A small alanine on a helix near the target's C-terminus sat in the middle of this binding site, with binder side chains gathered around it and a pair of acidic residues one turn away. The target was a GNAT family acetyltransferase from Bacillales.

Target sequence: MKKVKLVAHKEEFCEEIFRLSSMPAIKDALGLPDGTLDDTIHFSRLVREEEKAGTRIARVILNEHNQLVGLTDLMFIDHAKRSCHIGTWIGQEYWGQGFNEASKVEILKIAFEDLGLSRVFAGARTVNIRSQKAQEKLPFISLHVEGEFPEEHQALENKEKQPCVLHVFRKEDFQAYLASIDIQEE

The starting minibinder, 92 residues long: MEVELVLPSELVDAAHRFLRTLKGVGAEQKGNVIKVSGSVKELRRLLRKSERAYEVLAKDPEENKEMVEALESIIEQLEEFLEEVEKEEKKR

Here is the predicted structure of the unmutated complex.
């Protein structure tokens, strides 16, 4: 599996976050307007405050060379339901290198092991085919759970203001998968 | 080779969710039956992977009840199947 490091947001990362998120492929996928570095600094401060409040885990993804390759977050953490939502984006120049799966594995350890959550929802707008295909490659994801989790699906569509697919990572599936890949080959 | 795993309706979906994550074997669900296909070596590896997953998840059996029970059933049926395969190989 690709090696990544998840680190907390710091203002020193904001220039590179801005550079990567301003590229058209990322900006369009996230639905971001044209913006400035100052907008990125304000976003970074906002997610740090949400983390202090306990509703978000916000992480910068670094590769083995300490280069910033993207962001990954747990959002809308709900301890009563033991659930949250996950969002990840990888800079276009780092696509196809295994960073999406590697970063999701690391942040899901935070969700399931550190926070004690049981479910992490992932979604994508129905028009975002690339994001859907990236999610479909994850072995431990359950696809198309809109019927099983209608409230979470509606909340995602309200937030995105567009039709969305809804998927879920179940704690037991994730842990069983990770345990199963630790076996030495004979 | 092909082995049919028969599981209670409340466990079959969990069993399939685990089995479909494993490379080198096929796992097709039809009702309460999951058809697992692979070589003898691949099925033995599947058994070891299932046992490892069980060891980890059984540390919190109430939290992981459905998957633990699904893994127990997978393990029991794979053990029975592979024991019969081993007996037939020794007869040769």
């Amino acid at each position: 599996m690709k090696k990544v490091k998840l680190v907390a947001h710091k203002e020193e990362f904001c220039e590179e976050i801005f550079r990567l998120s301003s590229m058209p492929a990322i900006k369009d996928a996230l639905g971001l307007p044209d913006g400035t570095l100052d907008d990125t600094i304000h976003f970074s401060r906002l997610v740090r405050e949400e983390e202090k409040a306990g509703t978000r885990i916000a992480r910068v993804i670094l590769n083995e060379h300490n280069q910033l390759v993207g962001l990954t977050d747990l959002m809308f953490i709900d301890h009563a339901k033991r659930s949250c939502h996950i969002g990840t984006w990888i800079g276009q120049e780092y696509w196809g290198q295994g960073f999406n799966e590697a970063s999701k594995v690391e942040i899901l350890k935070i969700a399931f092991e550190d926070l004690g959550l049981s479910r992490v929802f992932a979604g994508a707008r129905t028009v975002n085919i690339r994001s859907q295909k990236a999610q479909e490659k994850l072995p431990f994801i359950s696809l198309h759970v809109e019927g099983e989790f209608p409230e979470e699906h509606q909340a995602l569509e309200n937030k995105e203001k567009q039709p969305c697919v809804l998927h879920v990572f179940r704690k037991e599936d994730f842990q069983a998968y990770l345990a199963s890949i630790d076996i030495q080959e004979e | 080779m092909e082995v049919e795993l028969v599981l209670p309706s409340e466990l079959v979906d969990a069993a399939h969710r685990f089995l479909r994550t494993l490379k080198g074997v096929g796992a097709e669900q039809k009702g309460n039956v999951i058809k697992v296909s692979g070589s003898v070596k691949e099925l033995r590896r599947l058994l070891r992977k299932s046992e490892r997953a069980y060891e980890v998840l059984a540390k919190d059996p109430e939290e992981n009840k459905e998957m633990v029970e699904a893994l127990e059933s997978i393990i029991e049926q794979l053990e029975e199947f592979l024991e019969e395969v081993e007996k037939e190989e020794k007869k040769r």

The binder's Phe18, Ala53 and Leu57 surrounded that alanine, Ala176. On one side, binder Arg17 and Met67 met the target's acidic pair, Glu172 and Asp173. On the other, the binder's second helix ran along the target's tail, near Ile183 and Glu185.

Every structure and shift in binding here came from computation, with nothing measured. Each candidate was built on the best design so far, called the working design.

The first change was L71Y, in the binder's third helix, and predicted binding worsened sharply. Leu71 had made no lasting contact with the target, and with tyrosine there the complex could not be modelled reliably. The larger, more polar ring may have disturbed the binder's own packing, though the contacts did not establish a cause.

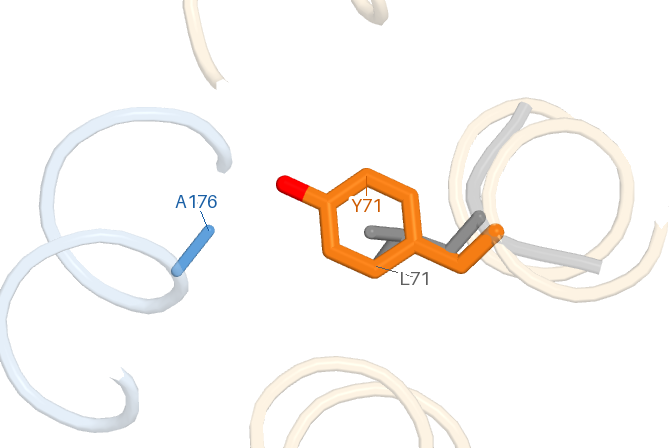
L71Y near target Ala176, with the old side chain in gray, the new one in orange and the target in blue. In every panel, a dashed line is a polar contact in that particular model; a bond that most other predictions lack is treated as absent in the text.

R45Y/R52W, in the second helix, gave much weaker computed binding. Binder Arg45 had formed a salt bridge with target Glu185, whereas tyrosine lay against Glu185 and Ile183 and hydrogen-bonded to the latter's backbone. Trp52 touched target Ala179 and Ile183, as arginine had. Lost positive charge or added bulk could have been responsible, and this candidate did not separate the changes.

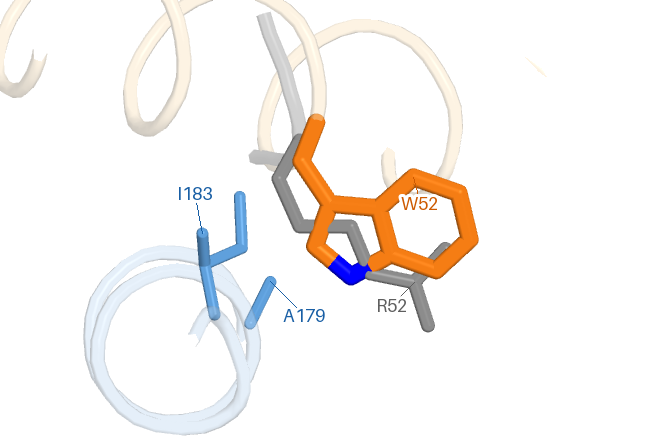
R52W beside target Ala179 and Ile183.

The L43F/M67P variant's engagement with the target was predicted to fade badly. Binder position 43, in the second helix, had no stable target contact before or after. In the third helix, Met67 had rested on target Glu172 and Asp173, but proline reached only Glu172. Binder Phe18 also lost target Ser180, and binder Leu57 lost target Ala176. Proline may have distorted its helix, although Phe43 could have contributed.

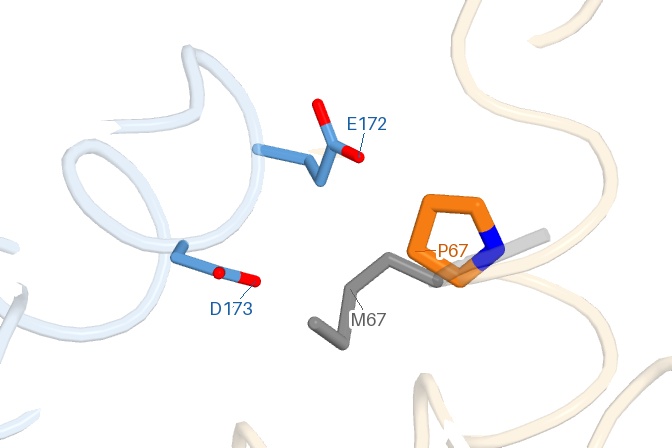
M67P beside target Glu172 and Asp173.

Next came L57W, for which modelled binding deteriorated severely. Leu57, on the binder's second helix, had nestled among target Glu172, Gln175 and Ala176. With tryptophan, no trustworthy arrangement of the two proteins emerged, suggesting that the bulky ring did not fit where the helices met.

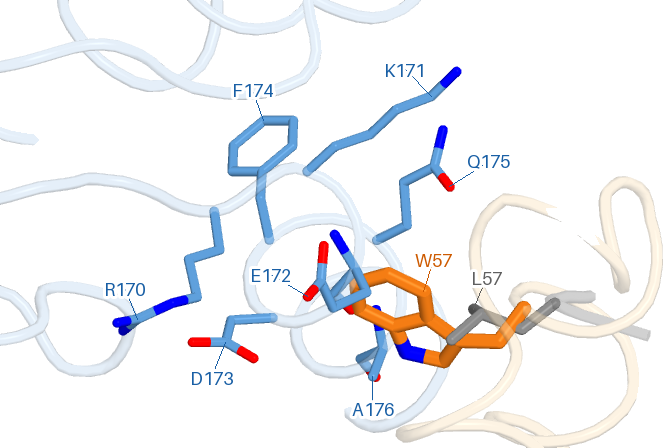
L57W laid onto the earlier design's pose, with target residues Arg170 through Ala176.

For R20F/R45D, the calculation returned far weaker binding. Arg20, in the binder's first helix, had hydrogen-bonded to the backbone of target Ile141, while binder Arg45 had paired with target Glu185. Neither replacement held a contact, and binder Met67 slipped off target Asp173. Both changes were plausible culprits: phenylalanine's ring cannot donate that hydrogen bond, and aspartate brings a negative charge toward an acidic tail.

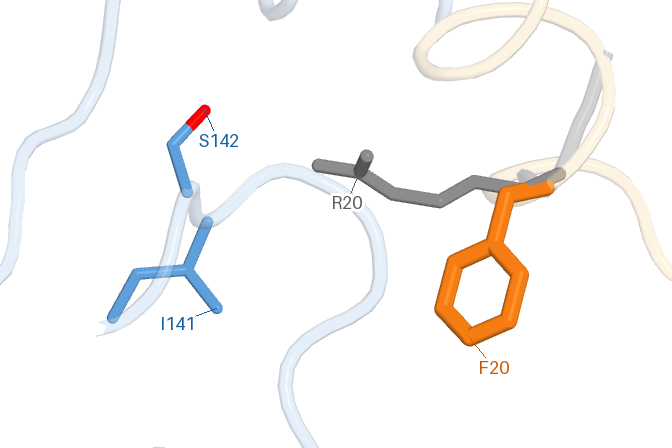
R20F beside target Ile141 and Ser142.

The M67F variant's hold on the target was expected to loosen greatly. Phenylalanine kept methionine's contacts with target Glu172 and Asp173 and added Ala176. However, binder Leu57 lost target Glu172, and binder Phe18 lost target Ser180. The rigid ring may have made room for itself at the expense of the surrounding fit.

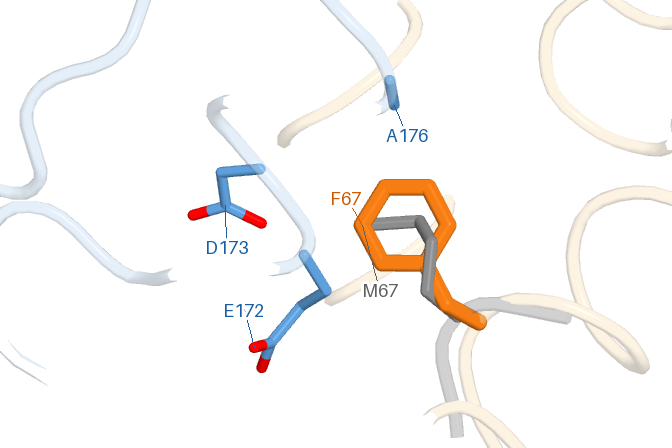
M67F beside target Glu172, Asp173 and Ala176.

With K49L/R52N, both in the second helix, predicted binding worsened steeply. Leucine gave up lysine's hydrogen bond to the backbone of target Ser180, while still touching Ser180 and Ile183 and reaching Gln184. Asn52 stayed against target Ile183 and exchanged packing on Ala179 for a hydrogen bond to its backbone. Binder Arg45 also picked up target Gln184, but binder Phe18 lost target Ser180. The new contacts perhaps could not repay the removal of positive charge beside the acidic tail.

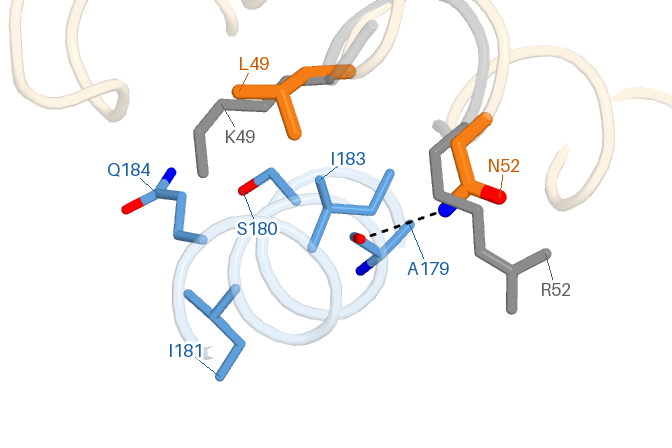
K49L/R52N beside target Ala179, Ser180, Ile181, Ile183 and Gln184.

L22Q yielded tighter computed binding. In the loop after the binder's first helix, Leu22 had only grazed target Ser180. Glutamine formed a hydrogen bond with it, and binder Arg48 came to rest on target Ile183. An amide probably suited this small polar partner better than a hydrocarbon did. This candidate became the working design.

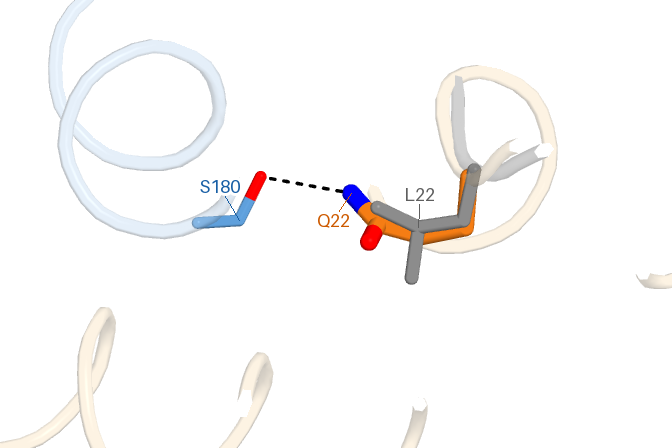
L22Q beside target Ser180.

The T21S/A27V variant's engagement with the target was predicted to intensify. Thr21, in the binder's first helix, had touched target Pro139 and Tyr177, and serine kept only Pro139. Position 27, on a binder strand, made no persistent target contact as alanine or valine. The contacts at these positions did not explain the gain, and neither change could be credited alone. Both joined L22Q in the working design.

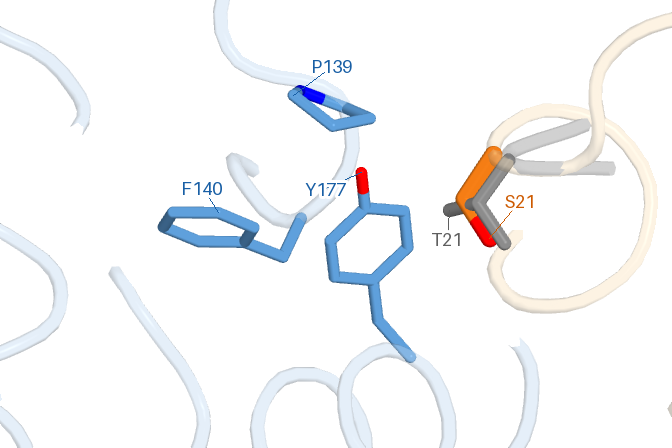
T21S beside target Pro139, Phe140 and Tyr177.

L57Q followed, and modelled binding worsened relative to that new working design. Glutamine hydrogen-bonded to the backbone of target Glu172 and still touched Ala176, but lacked leucine's packing on Glu172 and Gln175. Binder Glu63 also lost its salt bridge to target Lys171. Together with L57W, this suggested a spot suited to a medium-sized nonpolar side chain.

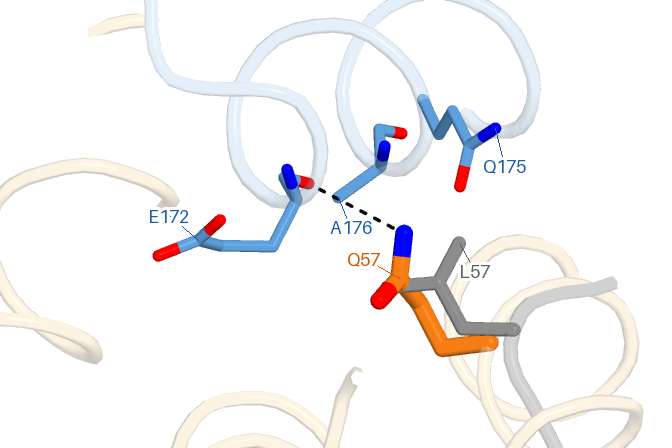
L57Q beside target Glu172, Gln175 and Ala176.

For R17N, in the first helix, computed binding was weaker. Arginine had formed salt bridges with target Glu172 and Asp173, despite lying against the like-charged target Arg170. Asparagine touched and hydrogen-bonded to Asp173 alone, while binder Met67 gained target Ala176. Pairing with the acids was apparently worth more than relief from the nearby repulsion.

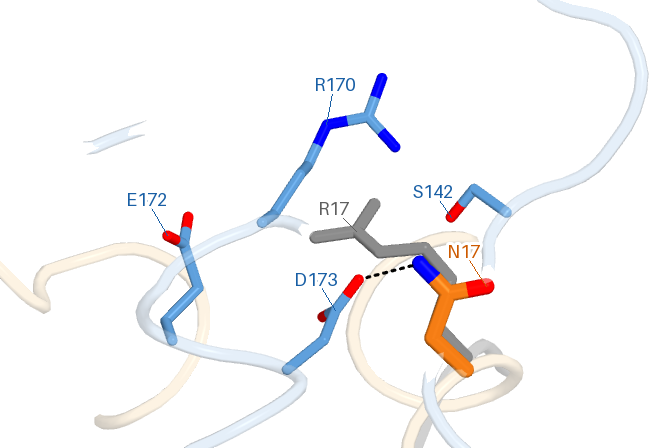
R17N beside target Ser142, Arg170, Glu172 and Asp173.

The R48Q/M67G variant's grip was expected to slacken. In the working design, Arg48 on the second helix formed a salt bridge with target Glu185, but glutamine leaned on Ile183 instead. Gly67 replaced methionine's packing on the acidic pair with a backbone hydrogen bond to target Glu172, and binder Arg20 gained one to the backbone of target Pro139. Lost charge, lost packing or glycine's tendency to loosen helices could each have mattered.

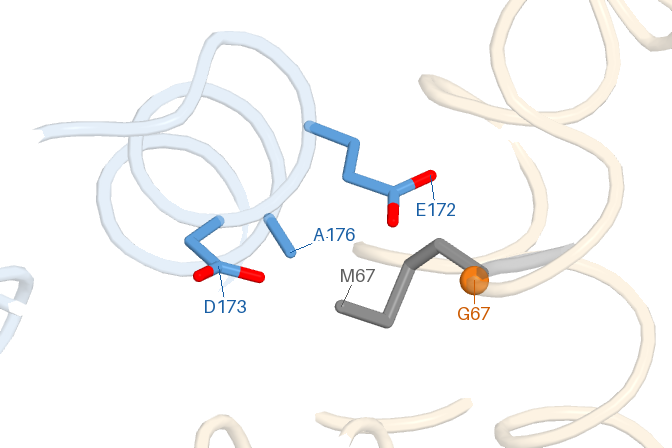
M67G beside target Glu172, Asp173 and Ala176.

In the case of R17K/R48L, predicted binding fell sharply. Lys17 kept the salt bridge to target Asp173 and added a hydrogen bond to Ser142, but lost Glu172 while remaining near Arg170. Leu48 gave up target Glu185 and merely brushed Ile183. Binder Arg52 also lost the salt bridge it had made with target Asp182. Weaker charge pairing at both ends of the site was a reasonable explanation, with each change's share unknown.

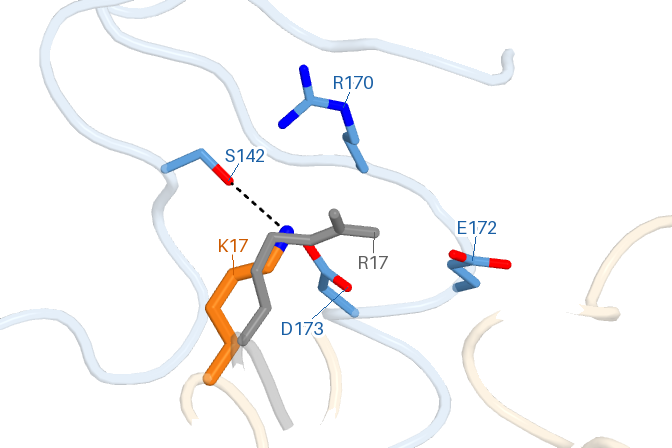
R17K beside target Ser142, Arg170, Glu172 and Asp173.

The calculation for R17M/R45F pointed to weaker binding. Met17 lay against target Phe140, Ser142 and Asp173, and Phe45 against target Ile183, Gln184 and Glu185. The salt bridges of both replaced arginines disappeared, as did the one between binder Arg52 and target Asp182. Nonpolar contact seemed an incomplete substitute, at least in this combination.

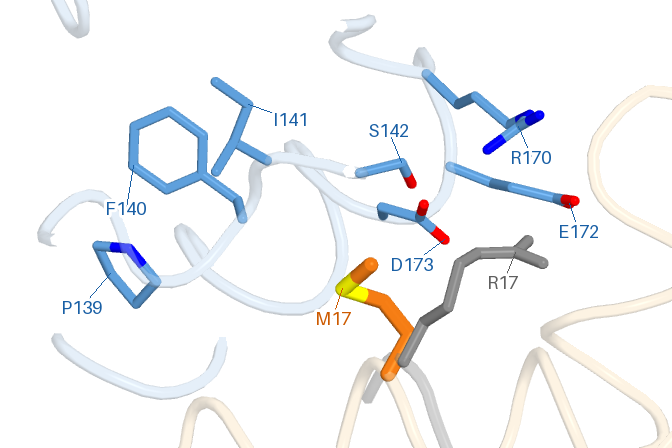
R17M beside target Pro139 through Ser142, Arg170, Glu172 and Asp173.

The E86S variant's engagement was predicted to remain about steady. Neither glutamate nor serine at this position, far along the binder's third helix, kept contact with the target, which fitted the neutral result. The working design retained Glu86.

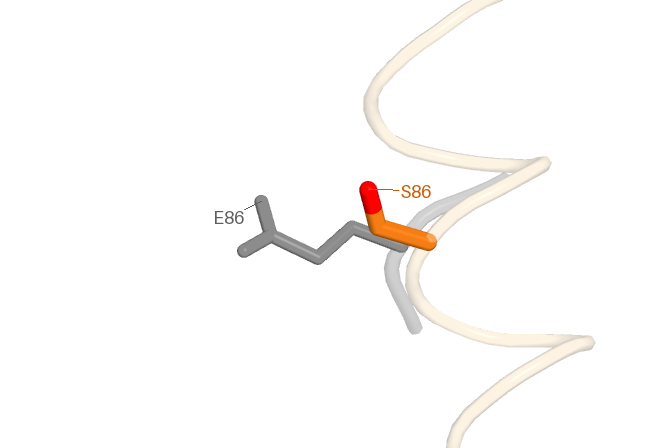
E86S, with no target residue close enough to be drawn.

When R45Y was made alone, modelled binding roughly held. Tyrosine traded the salt bridge with target Glu185 for packing on Ile183 and Glu185, and binder Arg48 gained a salt bridge with target Glu186, possibly compensating. This cast suspicion on R52W in the earlier R45Y/R52W candidate, although the two were built on different designs. Arg45 stayed.

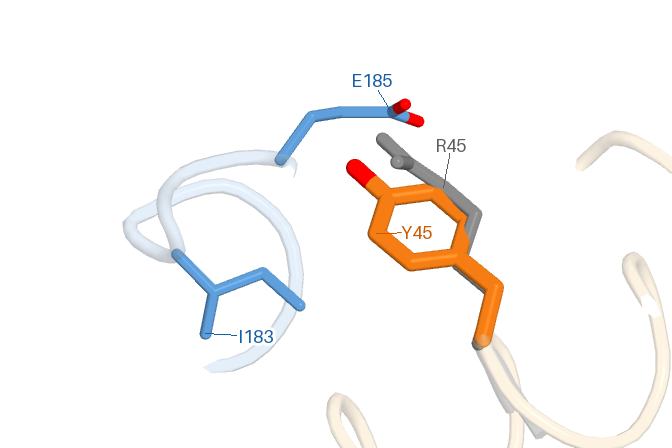
R45Y beside target Ile183 and Glu185.

The best design overall carried L22Q/T21S/A27V. It was predicted to bind better than the start, and its interface was modelled with confidence.

Final sequence: MEVELVLPSELVDAAHRFLRSQKGVGVEQKGNVIKVSGSVKELRRLLRKSERAYEVLAKDPEENKEMVEALESIIEQLEEFLEEVEKEEKKR

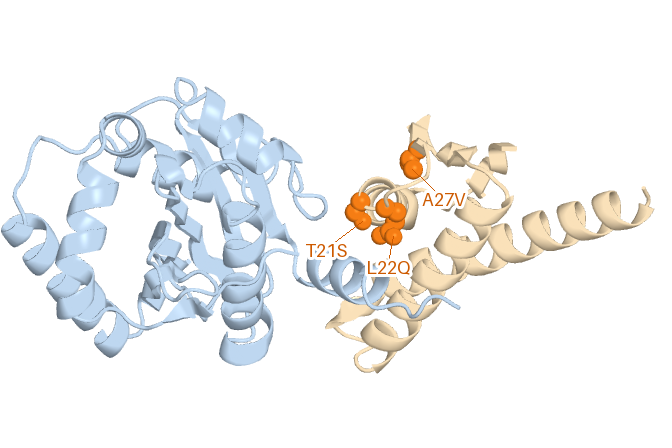
The whole final complex, with the target in pale blue, the binder in pale orange and the side chains that differ from the start as orange spheres.

For this target, the predictions favored a closely fitted nonpolar centre: binder Phe18, Ala53, Val56 and Leu57 over target Ala176 and Ala179, with flexible Met67 alongside. At the rim, they favored a hydrogen-bonding Gln22 facing target Ser180, and Ser21 together with Val27, while binder Arg20 held the backbone of target Ile141.

Charged side chains carried the flanks. Binder Arg17 paired with target Glu172 and Asp173, and every candidate replacing it was predicted to bind less well. Binder Glu63 met target Arg82 and Lys171. Along the target's acidic tail, the models favored long, positive side chains at binder positions 48, 49 and 52, though these were only tested in combined changes, while position 45 accepted arginine or tyrosine.

The predictions argued against aromatic bulk at binder positions 57, 67 and 71, and against a polar side chain at 57. With less certainty, they also disfavored proline or glycine at 67 and a negative charge at 45, facing the acidic tail.